A tyrosine on a helix, next to a histidine-bearing loop and a set of strands, marked the binding site on Bgt_avrF2_1, a protein from the powdery mildew fungus Blumeria graminis. The binder was a nanobody, numbered here sequentially along its chain. All structures and outcomes below were computed, and none was checked by experiment.

Target sequence: MKIFSVVSLTAILSHLTPSIEAVSSNYKCDRLVLGGDIIDRQIEKTFPIYQGNVHPGYEPHHVFSTVNFFVYYNFGKGTILFSKKTLFPTNLSRVYQVQFAVEFSVQKKPLSVKVKFNENEYTCEPTTEEADVHQGMT

Starting nanobody: QVQLQESGGGLVQAGGSLRLSCAASGSTFSDARVTWYRQAPGKQREWVATMYEGYPPSYASSVEGRFTLSRDNAKNTVYLQMNSLKPEDTAVYYCNLRTLFDEYWGQGTQVTVSS

Predicted structure:
Amino acid sequence: MKIFSVVSLTAILSHLTPSIEAVSSNYKCDRLVLGGDIIDRQIEKTFPIYQGNVHPGYEPHHVFSTVNFFVYYNFGKGTILFSKKTLFPTNLSRVYQVQFAVEFSVQKKPLSVKVKFNENEYTCEPTTEEADVHQGMT
Amino acid sequence: QVQLQESGGGLVQAGGSLRLSCAASGSTFSDARVTWYRQAPGKQREWVATMYEGYPPSYASSVEGRFTLSRDNAKNTVYLQMNSLKPEDTAVYYCNLRTLFDEYWGQGTQVTVSS
């Protein structure tokens, strides 16, 4: 889904002053770096679905809910991820569909990030590296 | 492929009890979040209770103290014990299983509580 929206007041203030809201870390999944902005967007989109499940016993480190989503990346032919050759999508383009899952807290903070590749799950780690440029997300 | 089968619904008098079962095939409940939802006629589906490994079960305020989640890993089944039932508990009860990458729903089991 592409977002064509008017810049929010929070986004405008971020351009003029330091952010008043912490952005989630980027996450490195082998050589692939998932943007924290994507993670934040997916959590925000998902949280209302589970808002009725909020309970006073949730602590900051407790998993409140999860979200999984696809991100599309344009990789070079023969790119290797997780010591395996990257698989091309069915349409012969060099755009790959990569699936991520995020566990998050009631404070909308990511607690874990995993990627699914060739039917296997891998754990991603927080990073300060720049996120890879993506071609869209679901 | 994972399939969920709810059972144990039926007609019961107010103040009575029922035990719902959610049996899974093709997967286990370990590392999965199991949630019961219910939907009364003309209403939106509402959360009832959630079980997730390593955390205490959580309950909607409307059922807390009356409903209890448990599970039997050998039978790959989660139970919802419903006590002190009220007419407002009348609904179709759905079992939902979520893993990190997948989500499954059962077909539902009808619970009817008469006054």

Changes always refer to the nanobody, and each variant was built on and compared with the best design so far.

Per the model, Phe101→Glu probably lowered affinity sharply. In CDR3, Phe101 had rested against target Gln99, Phe100, Ala101, Lys114, Val115, Lys116 and Glu121. The glutamate variant had no reliable binding mode. Despite the lysines, this patch presumably offered mainly backbone and side-chain carbon, a poor place to bury a carboxylate.

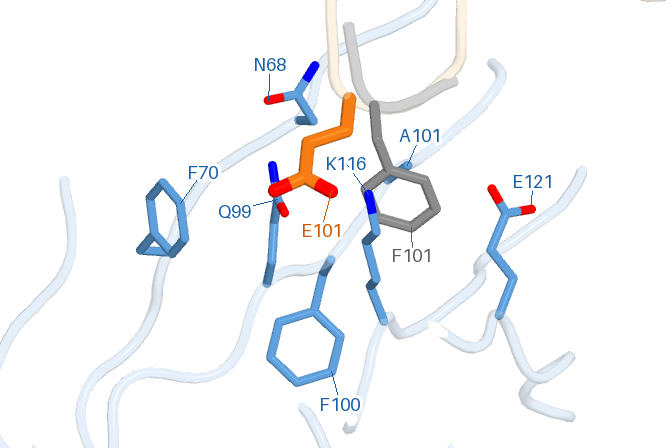
Phe101→Glu laid onto the earlier pose near target Gln99, Ala101 and Lys116, with the old side chain gray, the new one orange and target residues blue. Throughout, dashed lines are the polar contacts of just the one model drawn; the discussion ignores those that don't recur across predictions.

Phe101→Tyr was likely a large setback in predicted binding. The ring survived, yet the model could not settle on a complex. The added hydroxyl may have lacked room or a partner among the target strands.

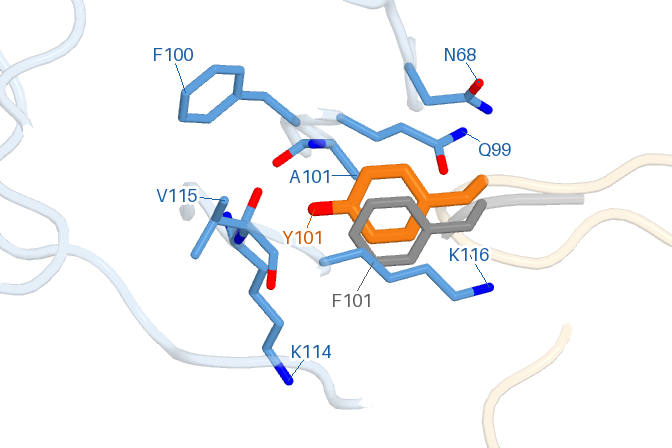
Phe101→Tyr overlaid on the earlier pose, with target Gln99, Ala101 and Lys114.

With Arg98→Tyr, binding was expected to be much poorer. Arg98, also in CDR3, had lain against target Tyr50 and hydrogen-bonded to it and to both the side chain and backbone of target Thr66. No dependable pose remained. A rigid, neutral ring probably could not reach the same acceptors.

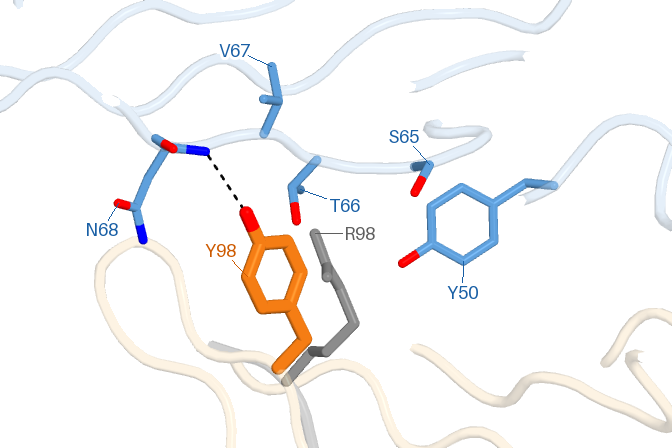
Arg98→Tyr beside target Tyr50 and Thr66.

According to the model, Phe101→Met probably cut affinity steeply. Methionine kept the position hydrophobic, but its placement against the strands was uncertain. That suggested the broad, flat shape of phenylalanine mattered as well as its greasiness.

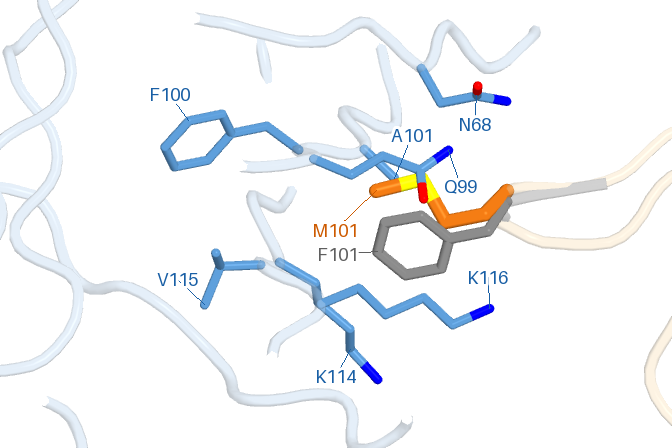
Phe101→Met placed on the earlier pose, near target Phe100, Ala101 and Val115.

Arg98→Val was a predicted setback, with no trustworthy complex. Valine is short and has no side-chain donor, so it could not have replaced the bonds to target Tyr50 and Thr66.

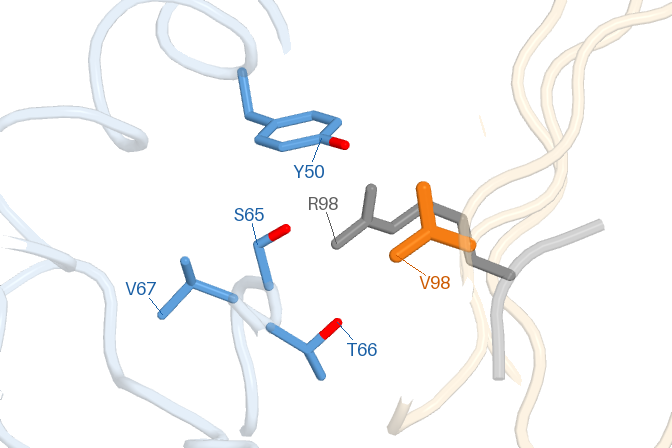
Arg98→Val with target Tyr50, Ser65 and Thr66.

With Arg98→Ile, modelled binding was also poorer, and the pose again unresolved. An extra carbon offered a little more surface for target Tyr50, but apparently nonpolar contact could not stand in for arginine's charge and hydrogen bonds.

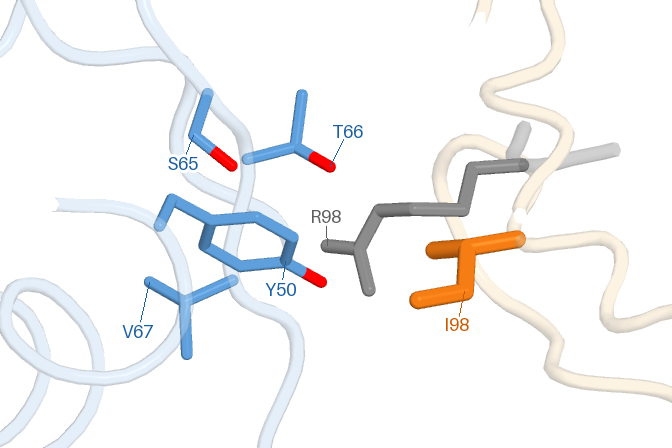
Arg98→Ile near target Tyr50, Thr66 and Val67.

Per the model, Thr50→Val/Tyr52→Arg probably weakened affinity. In CDR2, Thr50 had only grazed target Asn53, while Tyr52 had leaned on target Val63 and hydrogen-bonded to target Glu103. Arginine might have paired with that glutamate, but no convincing pose emerged. Losing the ring was a plausible cause, though the two changes could not be separated.

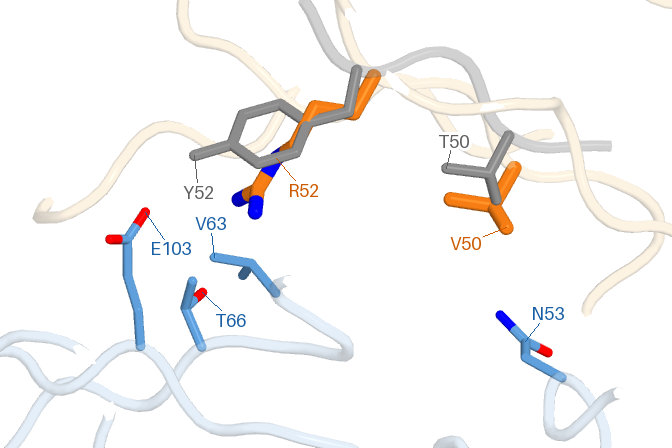
Thr50→Val/Tyr52→Arg with target Asn53, Val63 and Glu103.

Phe101→Gln was computed to be a major setback. The ring's contacts with the strands gave way to an undefined binding mode. Since a neutral amide also fared badly, charge alone seemed not to explain the glutamate result.

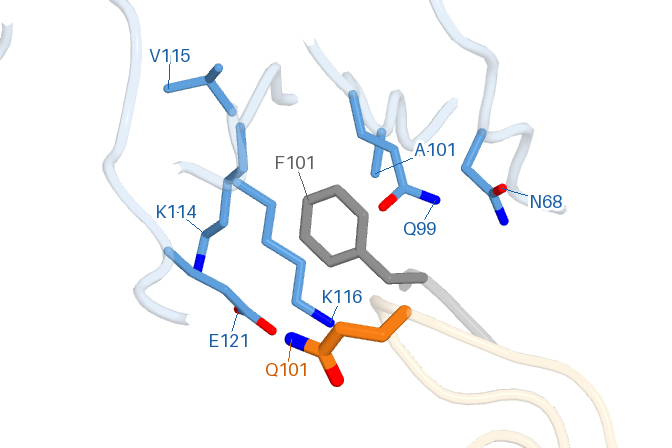
Phe101→Gln superimposed on the earlier pose, by target Gln99, Lys116 and Glu121.

With Arg33→Lys/Tyr59→Thr, binding was predicted to be poorer. Arg33 in CDR1 had hydrogen-bonded to the backbone of target Val63 and Phe64, whereas Tyr59 in CDR2 had just brushed target His55. The variant could not be placed reliably. Lysine's single amino group may have bridged backbone carbonyls less well than a guanidinium, but the threonine could also have contributed.

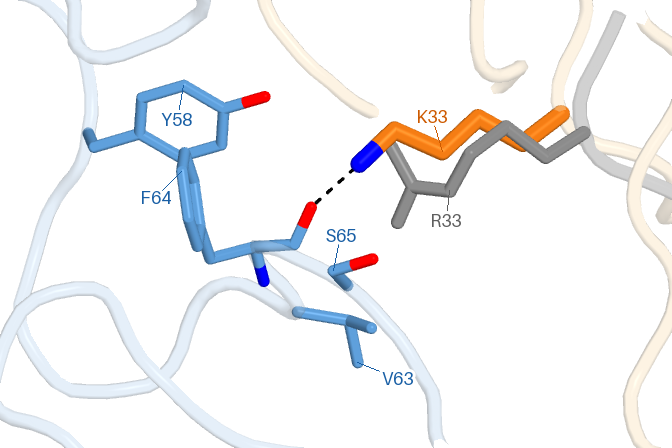
Arg33→Lys beside target Val63 and Phe64.

According to the model, Tyr55→Gln probably raised affinity, and this became the best design so far. Like the tyrosine, the new CDR2 glutamine lay against target His62 and hydrogen-bonded to the backbone of target Val63. The contacts therefore did not explain the gain, although a slimmer, flexible side chain may have made that bond more comfortably.

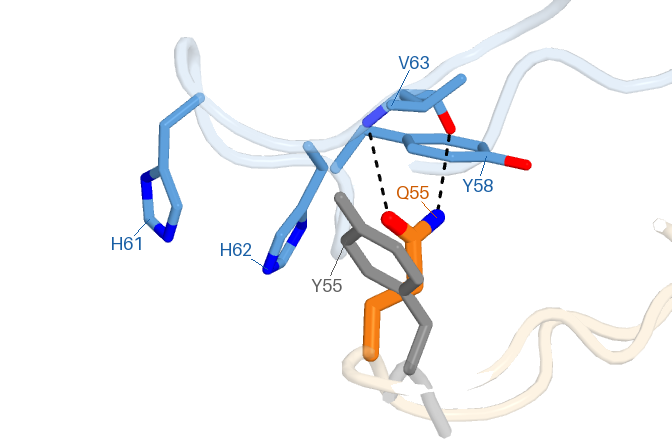
Tyr55→Gln at target His62 and Val63.

Gln55→Arg was likely a severe setback in the prediction. Glutamine's hold on target His62 and Val63 was replaced by no clear pose. As both neutral residues had been accommodated, arginine's positive charge or reach was the likely trouble.

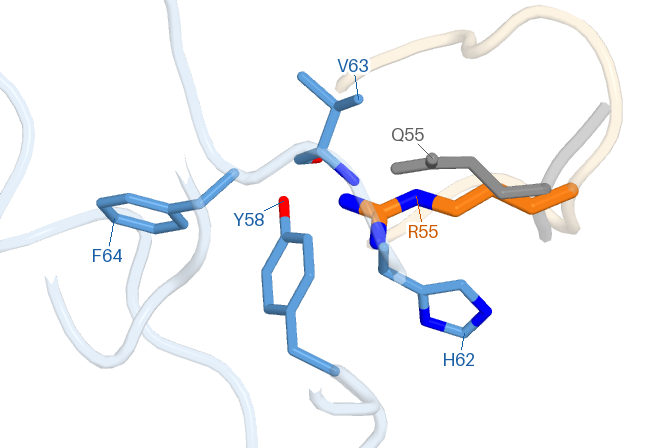
Gln55→Arg laid onto the earlier pose, near target His62, Val63 and Phe64.

With Phe101→Gln, now on the Gln55 background, binding was again expected to be far poorer. Here the ring had covered target Gln99, Phe100, Ala101, Lys116 and Glu121, and without it the complex was uncertain. The gain in CDR2 evidently did not compensate.

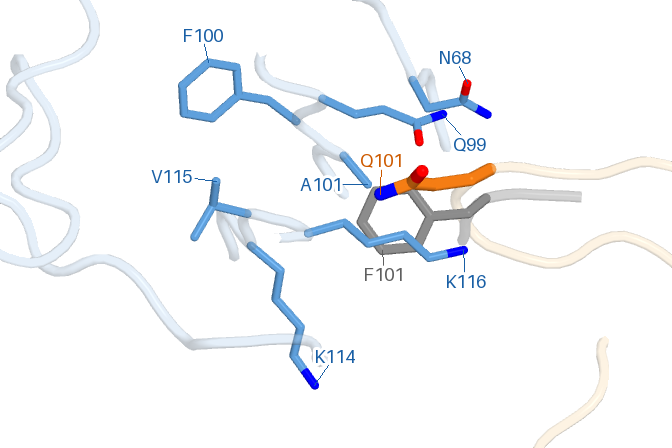
Phe101→Gln overlaid on the Gln55 design's pose, with target Gln99, Ala101 and Lys116.

Per the model, Phe101→Asp probably reduced affinity drastically, leaving no credible pose. Short and charged, aspartate could cover little of the same strand surface, and any attraction to target Lys116 was presumably too small to make up for that.

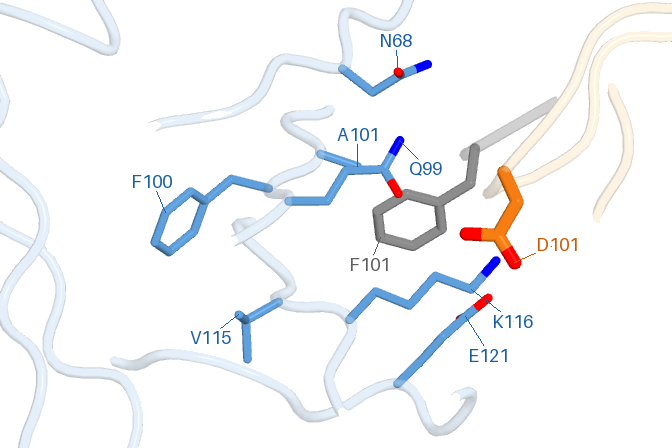
Phe101→Asp placed on the earlier pose, near target Ala101, Lys116 and Glu121.

Tyr59→Leu/Arg98→Lys was a predicted improvement, and both changes were carried forward with Gln55. Lys98 kept the hydrogen bonds to target Tyr50 and the Thr66 backbone and settled against the Tyr50 ring, though it lost the bond to the Thr66 side chain. Where Tyr59 had scarcely met target His55, Leu59 bonded to it through its own backbone. The nanobody's framework Tyr37 also gained a hydrogen bond to target Asn53. Neither change could be credited alone, but lysine, unlike tyrosine, valine or isoleucine, preserved a long, positively charged donor at position 98.

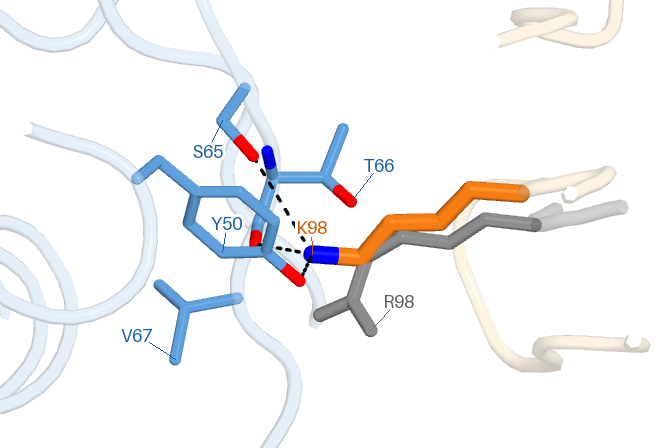
Arg98→Lys with target Tyr50 and Thr66.

With Thr50→Leu, computed binding was much poorer. Thr50 had only skimmed target Asn53 and Tyr58. Leucine pressed on Asn53, and the nanobody's Leu100 picked up contact with target Thr66. However, nanobody Tyr37 lost its bond to Asn53, nanobody Trp47 came off target His55, and nanobody Ser58 came off target Tyr58. The larger side chain seemed to wedge this part of the interface apart.

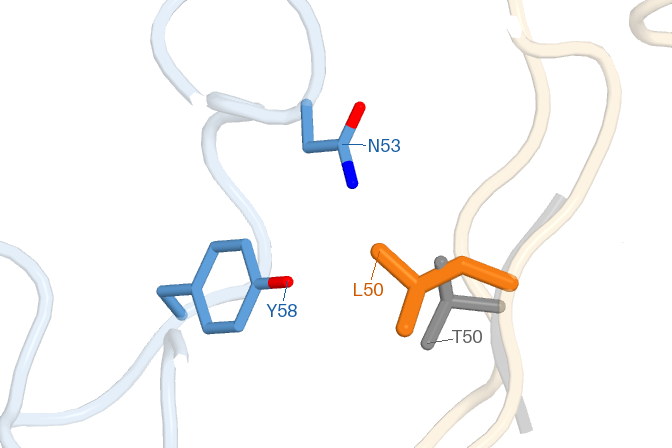
Thr50→Leu beside target Asn53 and Tyr58.

According to the model, Ser58→Trp probably boosted affinity, and it was kept. This CDR2 serine had touched target His55 and Tyr58. Tryptophan retained both and extended over target Gly57, where the lack of a side chain plausibly let a large ring lie close. The backbone bond from Leu59 to target His55 disappeared, so the broader packing apparently outweighed it.

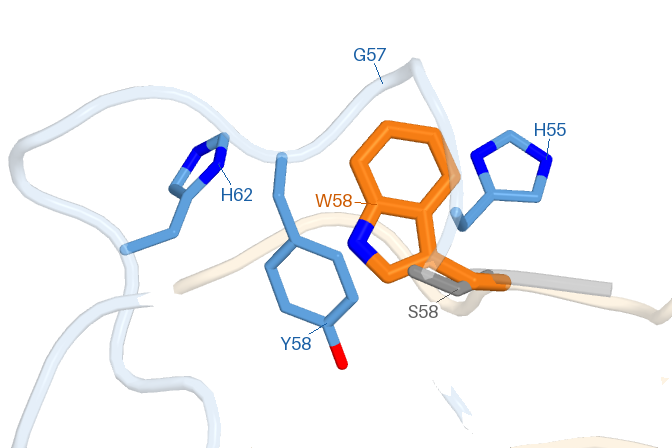
Ser58→Trp with target His55, Gly57 and Tyr58.

The best design overall carried Tyr55→Gln/Ser58→Trp/Tyr59→Leu/Arg98→Lys. It was predicted to bind far better than the starting nanobody, and its interface was modelled with confidence.

Final nanobody: QVQLQESGGGLVQAGGSLRLSCAASGSTFSDARVTWYRQAPGKQREWVATMYEGQPPWLASSVEGRFTLSRDNAKNTVYLQMNSLKPEDTAVYYCNLKTLFDEYWGQGTQVTVSS

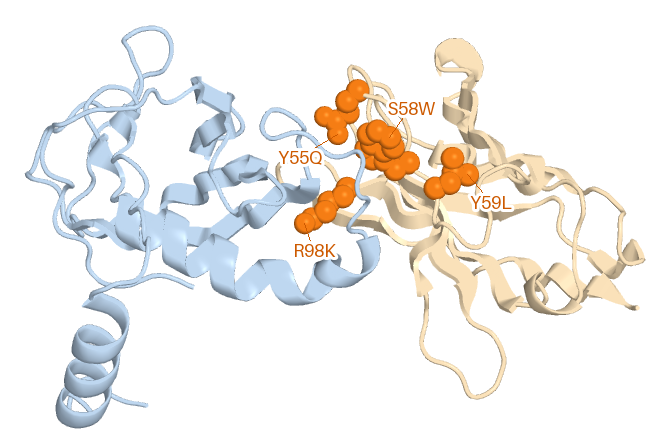
The whole final complex, with the target pale blue, the nanobody pale orange and the side chains that differ from the start as orange spheres.

Taken together, the predictions favored phenylalanine at nanobody position 101, lying on the target strands around Ala101 and Lys116. Every replacement tried there, even tyrosine or methionine, was heavily penalized. At position 98 they favored a long cationic donor, lysine or arginine, for target Tyr50 and Thr66; in the final model, lysine reached both the side chain and backbone of that threonine. In CDR2 they favored neutral glutamine at 55 against target His62 and Val63, and tryptophan at 58 across the target's His55 loop.

Nanobody Arg33 and Tyr52, both meeting target Val63, looked worth keeping, though each was only changed as part of a pair, and Leu59 was likewise never tested alone. Nanobody Tyr37 and Trp47 near target Asn53, and Leu100 on the strands, supported the interface but were never varied. The changes the predictions argued against were losing Phe101, an aromatic or branched nonpolar residue at 98, arginine at 55, and added bulk at nanobody position 50, where small threonine appeared to leave room for its neighbors' contacts.